# Tuning a minibinder against a bacterial helix-turn-helix regulator

The starting design is a 64-residue, three-helix minibinder against a bacterial helix-turn-helix transcriptional regulator.

Target: MNSLDIGSKIKKLRQSKKLTLQAVAKEIGFSPALISQIENNNVSPPIATLSRIAKFFDVKIGYFFTEDEEECGFEIVHANQRKSVSKVFTPLGASTGYSYESLSYRKQNKKMEPFFLTVTDKANEETAYSHSGEKFLFVTKGAVELILDDKSIPLSEGDSIYFDSSIKHRLRPKNGKEVNLLTIITR

Starting binder: SDDELTDEQAIGLEKYMIDILRNNKLTEEEFLQLVAEYMDKNGMLIIHFFEYLKAFEKYYRKYQ

Predicted starting complex, target first:
Amino acid sequence: MNSLDIGSKIKKLRQSKKLTLQAVAKEIGFSPALISQIENNNVSPPIATLSRIAKFFDVKIGYFFTEDEEECGFEIVHANQRKSVSKVFTPLGASTGYSYESLSYRKQNKKMEPFFLTVTDKANEETAYSHSGEKFLFVTKGAVELILDDKSIPLSEGDSIYFDSSIKHRLRPKNGKEVNLLTIITR
Amino acid sequence: SDDELTDEQAIGLEKYMIDILRNNKLTEEEFLQLVAEYMDKNGMLIIHFFEYLKAFEKYYRKYQ
Repeated sequence: MNSLDIGSKIKKLRQSKKLTLQAVAKEIGFSPALISQIENNNVSPPIATLSRIAKFFDVKIGYFFTEDEEECGFEIVHANQRKSVSKVFTPLGASTGYSYESLSYRKQNKKMEPFFLTVTDKANEETAYSHSGEKFLFVTKGAVELILDDKSIPLSEGDSIYFDSSIKHRLRPKNGKEVNLLTIITR
Repeated sequence: SDDELTDEQAIGLEKYMIDILRNNKLTEEEFLQLVAEYMDKNGMLIIHFFEYLKAFEKYYRKYQ
């Protein structure tokens, strides 16, 4: 475990912005002693604490876990090396009918988040998404219905759509069959 | 911004992870799957999951 890197990364960020422990502690809502303990790797911060630190310094939380070899300008992910969640439903049930495979999960400071998306007939109409940024979809296999606010937009294999992701949206397979899409998400 | 986890979401996520790791014998893949499902049910985005992935792996190793 590389916990030493988290504390020194926090200290370097604070010092690069020429901030005291007291200034950071005040803005984040912790004591200067706690921030010092975290910076010196004497205390491992919970996710909520680390998230607040990341937000204050305007970095993504992944920054604190970056290894030097992960700072190169490209990443190759072969089809059998994808990092997946919900690709296969368990007996406890994947709750959304969406399965995401990350097509880039080691490269840092990305402006685009590329995923291979699988949507099944278990996709729940009550599962609608809205978030800041933009989204691009390209149907690689099958046919899908994009519900974009009040609009139902059919997309066939080879079709694409680019939209503001703040618009409420969800996907539903058009013929009850699994559909595959390339999706790129920005923030 | 509204694309970050709230304090309530982050606290709940940590409690959930520790609970399932303490009460179950899970592979890393099973653990990450359960975390992703929890996040989705609680209004957290897939981009948050992958952004926090290395933190989740740290929790797995700590509480395994």

Binder helix 3 makes most of the contacts. Its I46, I47, F49 and F50 cover a target sheet that includes V85, Y100 and F115, while its Y52, A55, F56 and Y59 gather around the target's helical I47. Acidic residues near the binder's N-terminus pair with target R52, K60 and R187.

All structures and outcomes here are computed, with no assay behind them. Each variant is compared with the reference, meaning the best design so far.

## A55V

This swap is predicted to help binding greatly. Binder A55 touches target I47 and F65; valine keeps both and also reaches I61. Its extra methyl groups probably fill spare room in this hydrophobic patch. Binder E14 also gains a hydrogen bond to the backbone of target I47. V55 joins the reference.

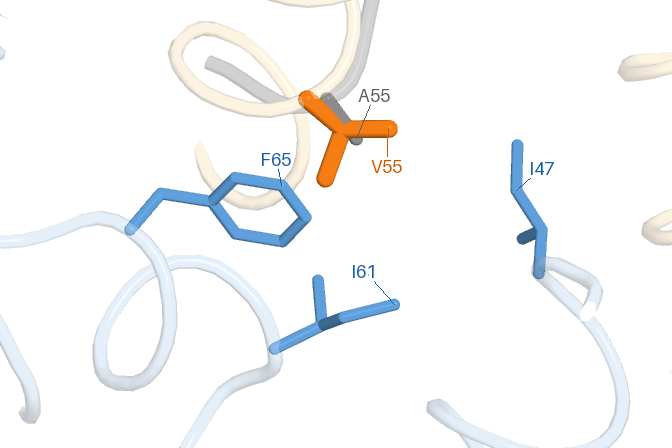
A55V beside target I47, I61 and F65, with the old side chain gray, the new one orange and target residues blue. In every panel, a dashed line is a polar contact in that particular model; the text goes by what most predictions agree on, which may be fewer bonds.

## E51D and K54F

The binder bearing both swaps is predicted to engage the target more tightly. In helix 3, D51 keeps the salt bridge to target R187 and trades the one to K60 for a backbone hydrogen bond with G62. Binder position 54 moves from target F65 to T66. Either change could contribute, and both are carried forward.

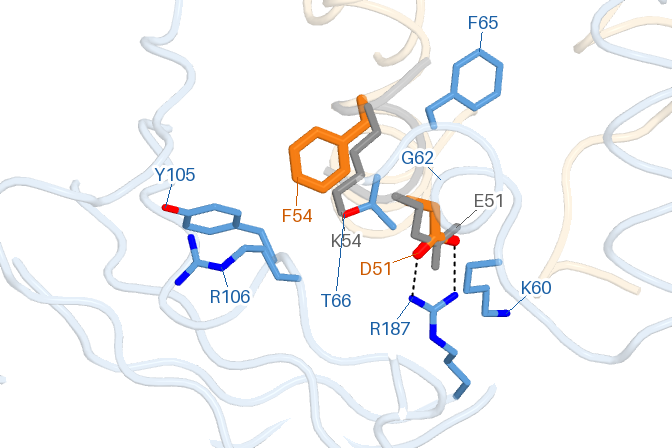
E51D and K54F with target K60, G62, F65, T66, Y105, R106 and R187.

## L5Y

Adopt L5Y, and the modelled hold on the target weakens sharply. Binder loop residue L5 only grazes target S51 and K55, and tyrosine just brushes S51. The salt bridge from binder E4 to target K60 disappears, as does binder I47's contact with target F115, so the damage may be indirect. L5 stays.

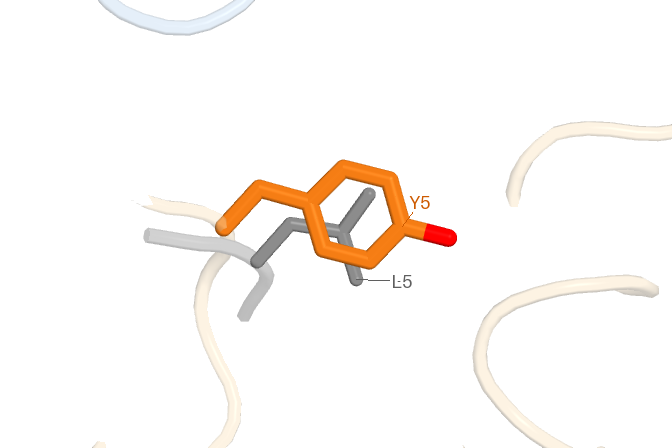
L5Y, with no target residue near enough to draw.

## L5N, I11E, Q33V and D51L

These swaps make the binder far less sticky in the prediction, and it cannot be placed reliably. Binder L5, I11 and Q33 have only marginal target contacts, whereas D51 pairs with target R187, which leucine cannot do. Losing hydrophobic side chains at 5 and 11 might also unsettle the binder itself. No single cause can be separated out.

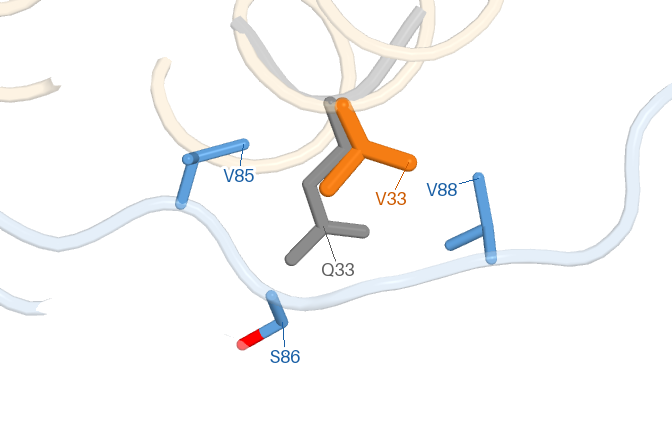
Q33V laid onto the reference pose, near target V85, S86 and V88.

## F49M and K62M

With two methionines in helix 3, predicted binding declines. Binder M49 still lies against target V85, and position 62 has no lasting target contact either way. Binder L45 and I47 lose target H131 and F115, respectively, suggesting a subtle reseating that could come from either swap. Neither is kept.

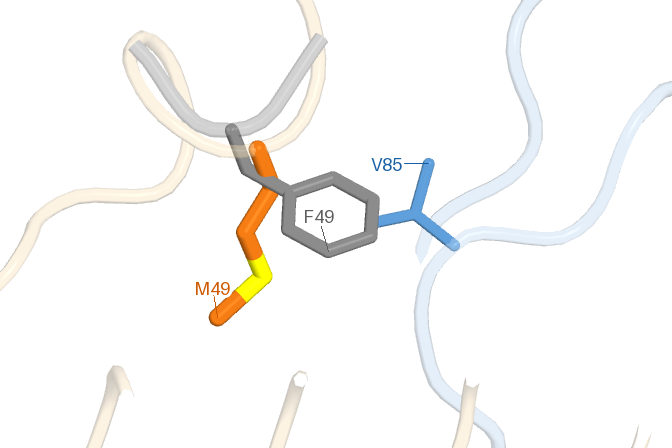
F49M next to target V85.

## D7E

The D7E complex is predicted to be about as tight as the reference. Both acids form a salt bridge from binder helix 1 to target R52, whose flexible side chain presumably accommodates either length. The reference keeps D7.

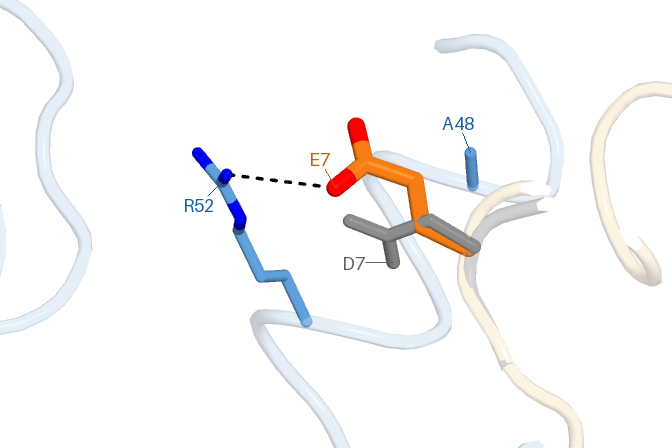
D7E with target A48 and R52.

## D2T and E37L

This pair hurts predicted binding badly. Binder position 2 has no stable contact before or after. In helix 2, L37 rests on target T90, which glutamate only skimmed, but the pose shifts: binder E4 loses target K60, and binder F54 loses target T66. The new packing apparently cannot compensate, and both swaps are dropped.

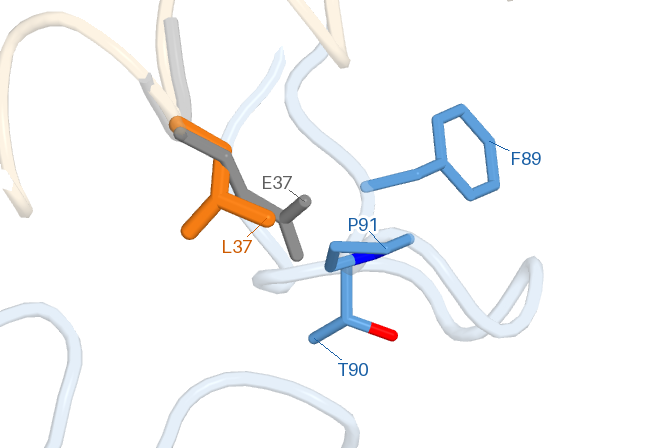
E37L near target F89, T90 and P91, with the old binder laid onto the new pose.

## D2W and E14Y

Bearing these aromatics, the binder is expected to engage far less tightly. It adopts a different pose, with W2 on target G62, F65 and T66, and Y14 on target I6 and F65. Gone is binder E14's hydrogen bond to the backbone of target I47, which may help register helix 1. The reference stands.

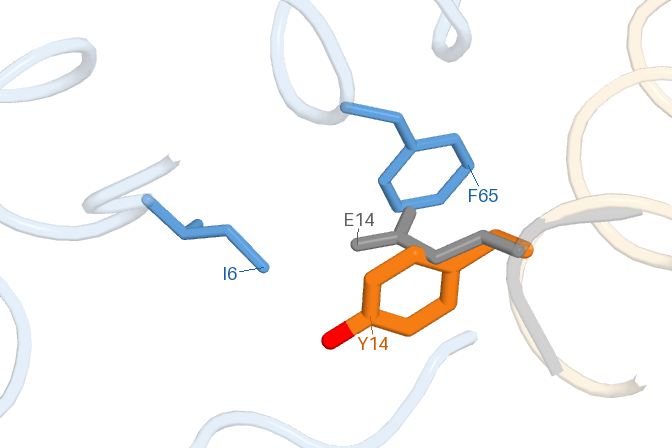
E14Y near target I6 and F65, with the old binder laid onto the new pose.

## L5R, E14D, L32A and Y52R

With these four, the target is predicted to be held much more weakly, and no dependable pose emerges. Binder Y52 normally covers target I47 and I61, a greasy surface ill suited to arginine's charge. Binder D14 may be too short for E14's hydrogen bond, while L5 and L32 hardly meet the target. Any of them could contribute, and none is kept.

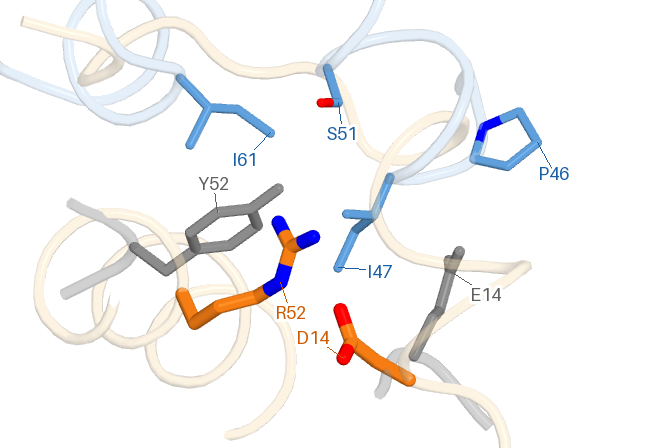
Y52R and E14D laid onto the reference pose, with target P46, I47, S51 and I61.

## E37Q and F49L

Together these leave the modelled binder much less sticky. Binder Q37 reaches target P91, and position 49 slides from target V85 to V88. Binder I46 and I47 come off target Y100 and F115, so a poorer fit on the sheet is a plausible cause. The pair is discarded.

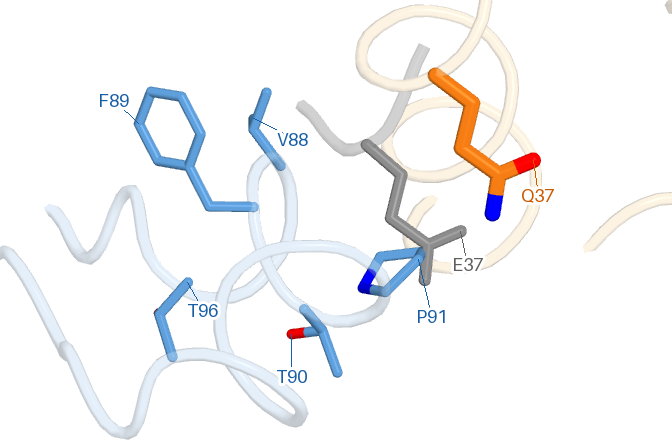
E37Q with target V88, F89, T90, P91 and T96.

## E14T, E29D, F50L and L53E

The computed outcome is a steep decline, with no trustworthy placement. Binder F50 had spanned target K83, V85, Y100, S102 and F115, and binder L53 had leaned on target K83. The set alters both, replaces the hydrogen-bonding E14 and shortens E29, which has no regular target partner. The loss cannot be pinned on one swap, and all are dropped.

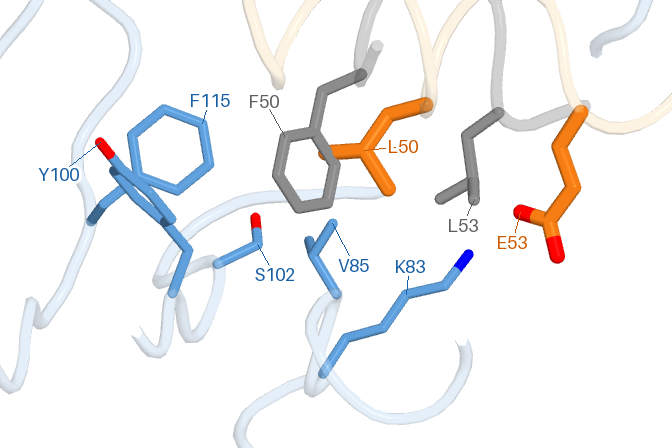
F50L and L53E with target K83, V85, Y100, S102 and F115.

## F49M and F50T

This complex is predicted to be roughly as tight as the reference. Binder M49 retains target V85, while the small T50 keeps target F115 and picks up Y105. Binder E29 and Q33 gain a salt bridge and a backbone hydrogen bond, respectively, with target K87, perhaps offsetting the lost ring. An aromatic at 50 is therefore dispensable in this combination, but the reference is unchanged.

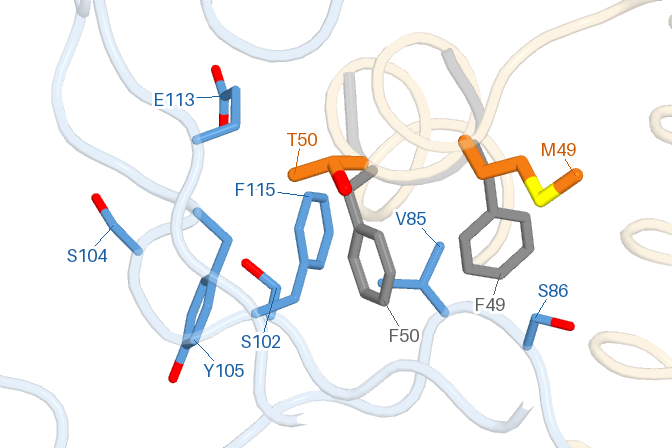
F50T and F49M with target V85, S86, S102, S104, Y105, E113 and F115.

## I46V

I46V neither helps nor hurts predicted binding appreciably. At the start of binder helix 3, valine sits against target Y100 just as isoleucine does, so the missing carbon seems to matter little. I46 stays.

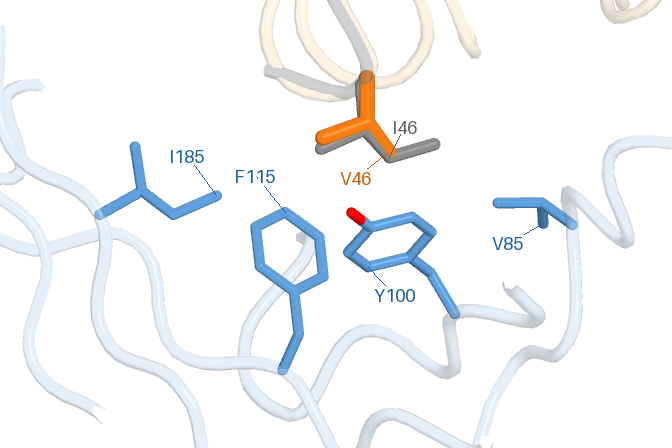
I46V among target V85, Y100, F115 and I185.

## I46L and F50E

The binder with this pair is predicted to grip far less tightly. Binder L46 keeps target Y100 and adds F115. Binder E50 hydrogen-bonds to target S102 and pairs with K110, but also sits near the negative E113, and binder I47 loses target E113 and F115. Since threonine was tolerated at 50, the charge is a suspect, though L46 may contribute. Neither is retained.

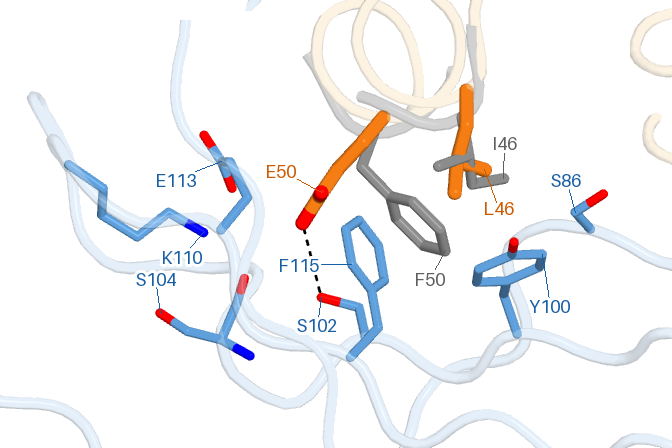
F50E and I46L with target S86, Y100, S102, S104, K110, E113 and F115.

## L45E and E57L

Make these swaps, and the computed hold becomes much weaker. Binder loop position 45 trades packing on target H131 for a hydrogen bond to S132, and binder position 57 gives up its salt bridge to target K83. The pose shifts, pulling binder I46 and I47 off target Y100, F115 and I185. New contacts with target K83 and K87 apparently fall short, so the reference stands.

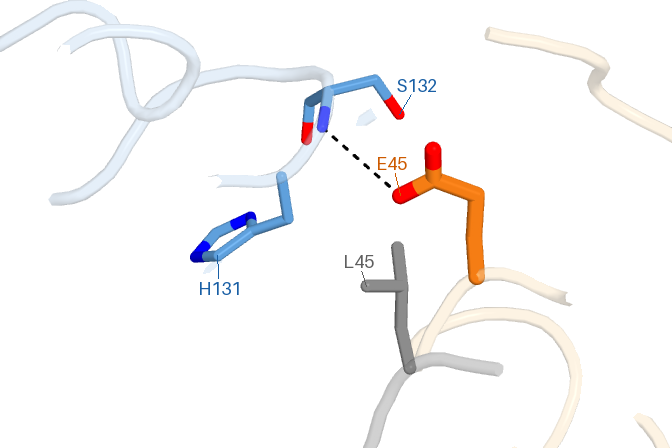
L45E beside target H131 and S132.

## D51E

Restoring glutamate makes the binder less sticky in the model. Binder E51 still touches target K60 and pairs with R187, but the backbone hydrogen bond to target G62 goes. The shorter acid may let helix 3 sit closer. This single swap supports D51 in the current background, and it stays.

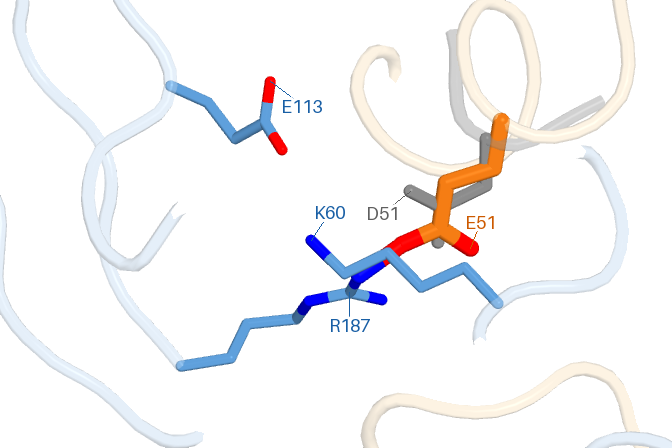
D51E with target K60, E113 and R187.

## A10I, D40F, K58Y and Y59L

The predicted result is an improvement. In binder helix 2, F40 exchanges a hydrogen bond to target Y129 for packing on V85, V88 and F89. Binder I10 adds target I47 to its contact with A48, and binder Y58 adds target L4 alongside F65, while binder L59 largely withdraws from target I47.

Wider hydrophobic coverage is the likely explanation, though no swap can be credited alone. All four enter the reference. Binder D51 loses its bond to target G62 here, so that bond is not essential.

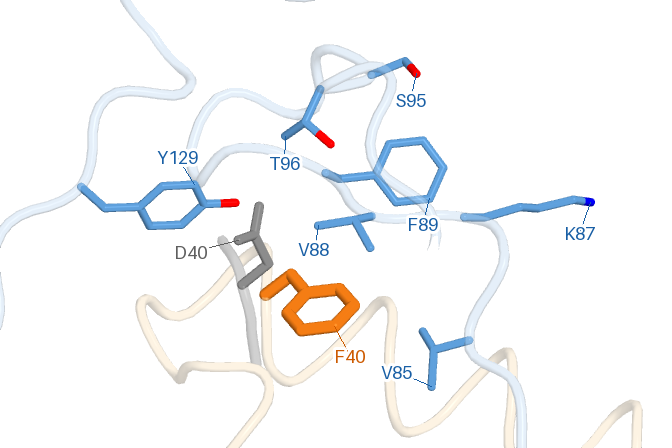
D40F with target V85, K87, V88, F89, S95, T96 and Y129.

## E37L and F49L

This complex is predicted to be looser than the reference. Binder E37 now lies against target F89, whereas L37 merely grazes T96. Binder L49 keeps target V85. Farther away, binder D2 and D3 lose their polar links to target S132 and R187, which the local contacts do not readily explain. Neither swap is kept.

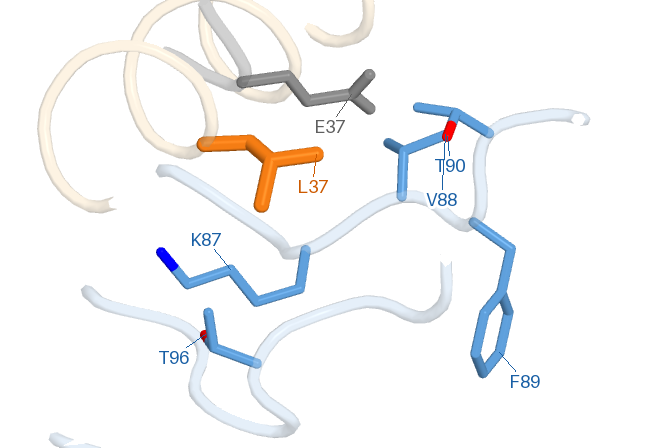
E37L with target K87, V88, F89, T90 and T96.

## The resulting design

The best design carries A10I, D40F, E51D, K54F, A55V, K58Y and Y59L. Its interface is modelled confidently, and it is predicted to bind far better than the start.

Final binder: SDDELTDEQIIGLEKYMIDILRNNKLTEEEFLQLVAEYMFKNGMLIIHFFDYLFVFEYLYRKYQ

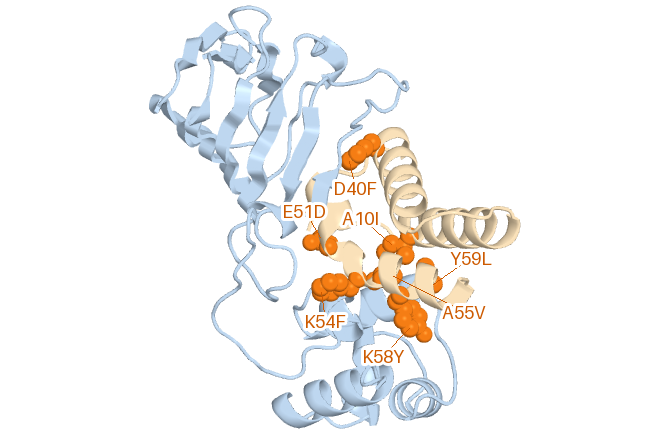
The whole final complex, with the target pale blue, the binder pale orange and side chains that differ from the start as orange spheres.

## What the target wants

The predictions favor hydrophobic coverage of two surfaces. On the patch around target I47, I61 and F65, valine at binder 55 is the clearest gain, flanked by Y52, F54, Y58 and I10. On the sheet around target V85, Y100 and F115, they favor I47, isoleucine or valine at 46, and phenylalanines at 49 and 50, although the M49/T50 pair is tolerated. Binder F40 extends that coverage to target V88 and F89.

Around these surfaces, the favored design keeps acids: aspartate at binder 51 for target R187, either acid at 7 for target R52, E57 for target K83, and E14 for the backbone of target I47.

The models disfavor tyrosine at binder 5 and glutamate in place of D51. They also argue against charges at binder 45, 50 and 52 and against replacing E14 or E37, though that evidence comes only from combined swaps. New contacts that displace the binder from the sheet tend to accompany weaker predicted binding.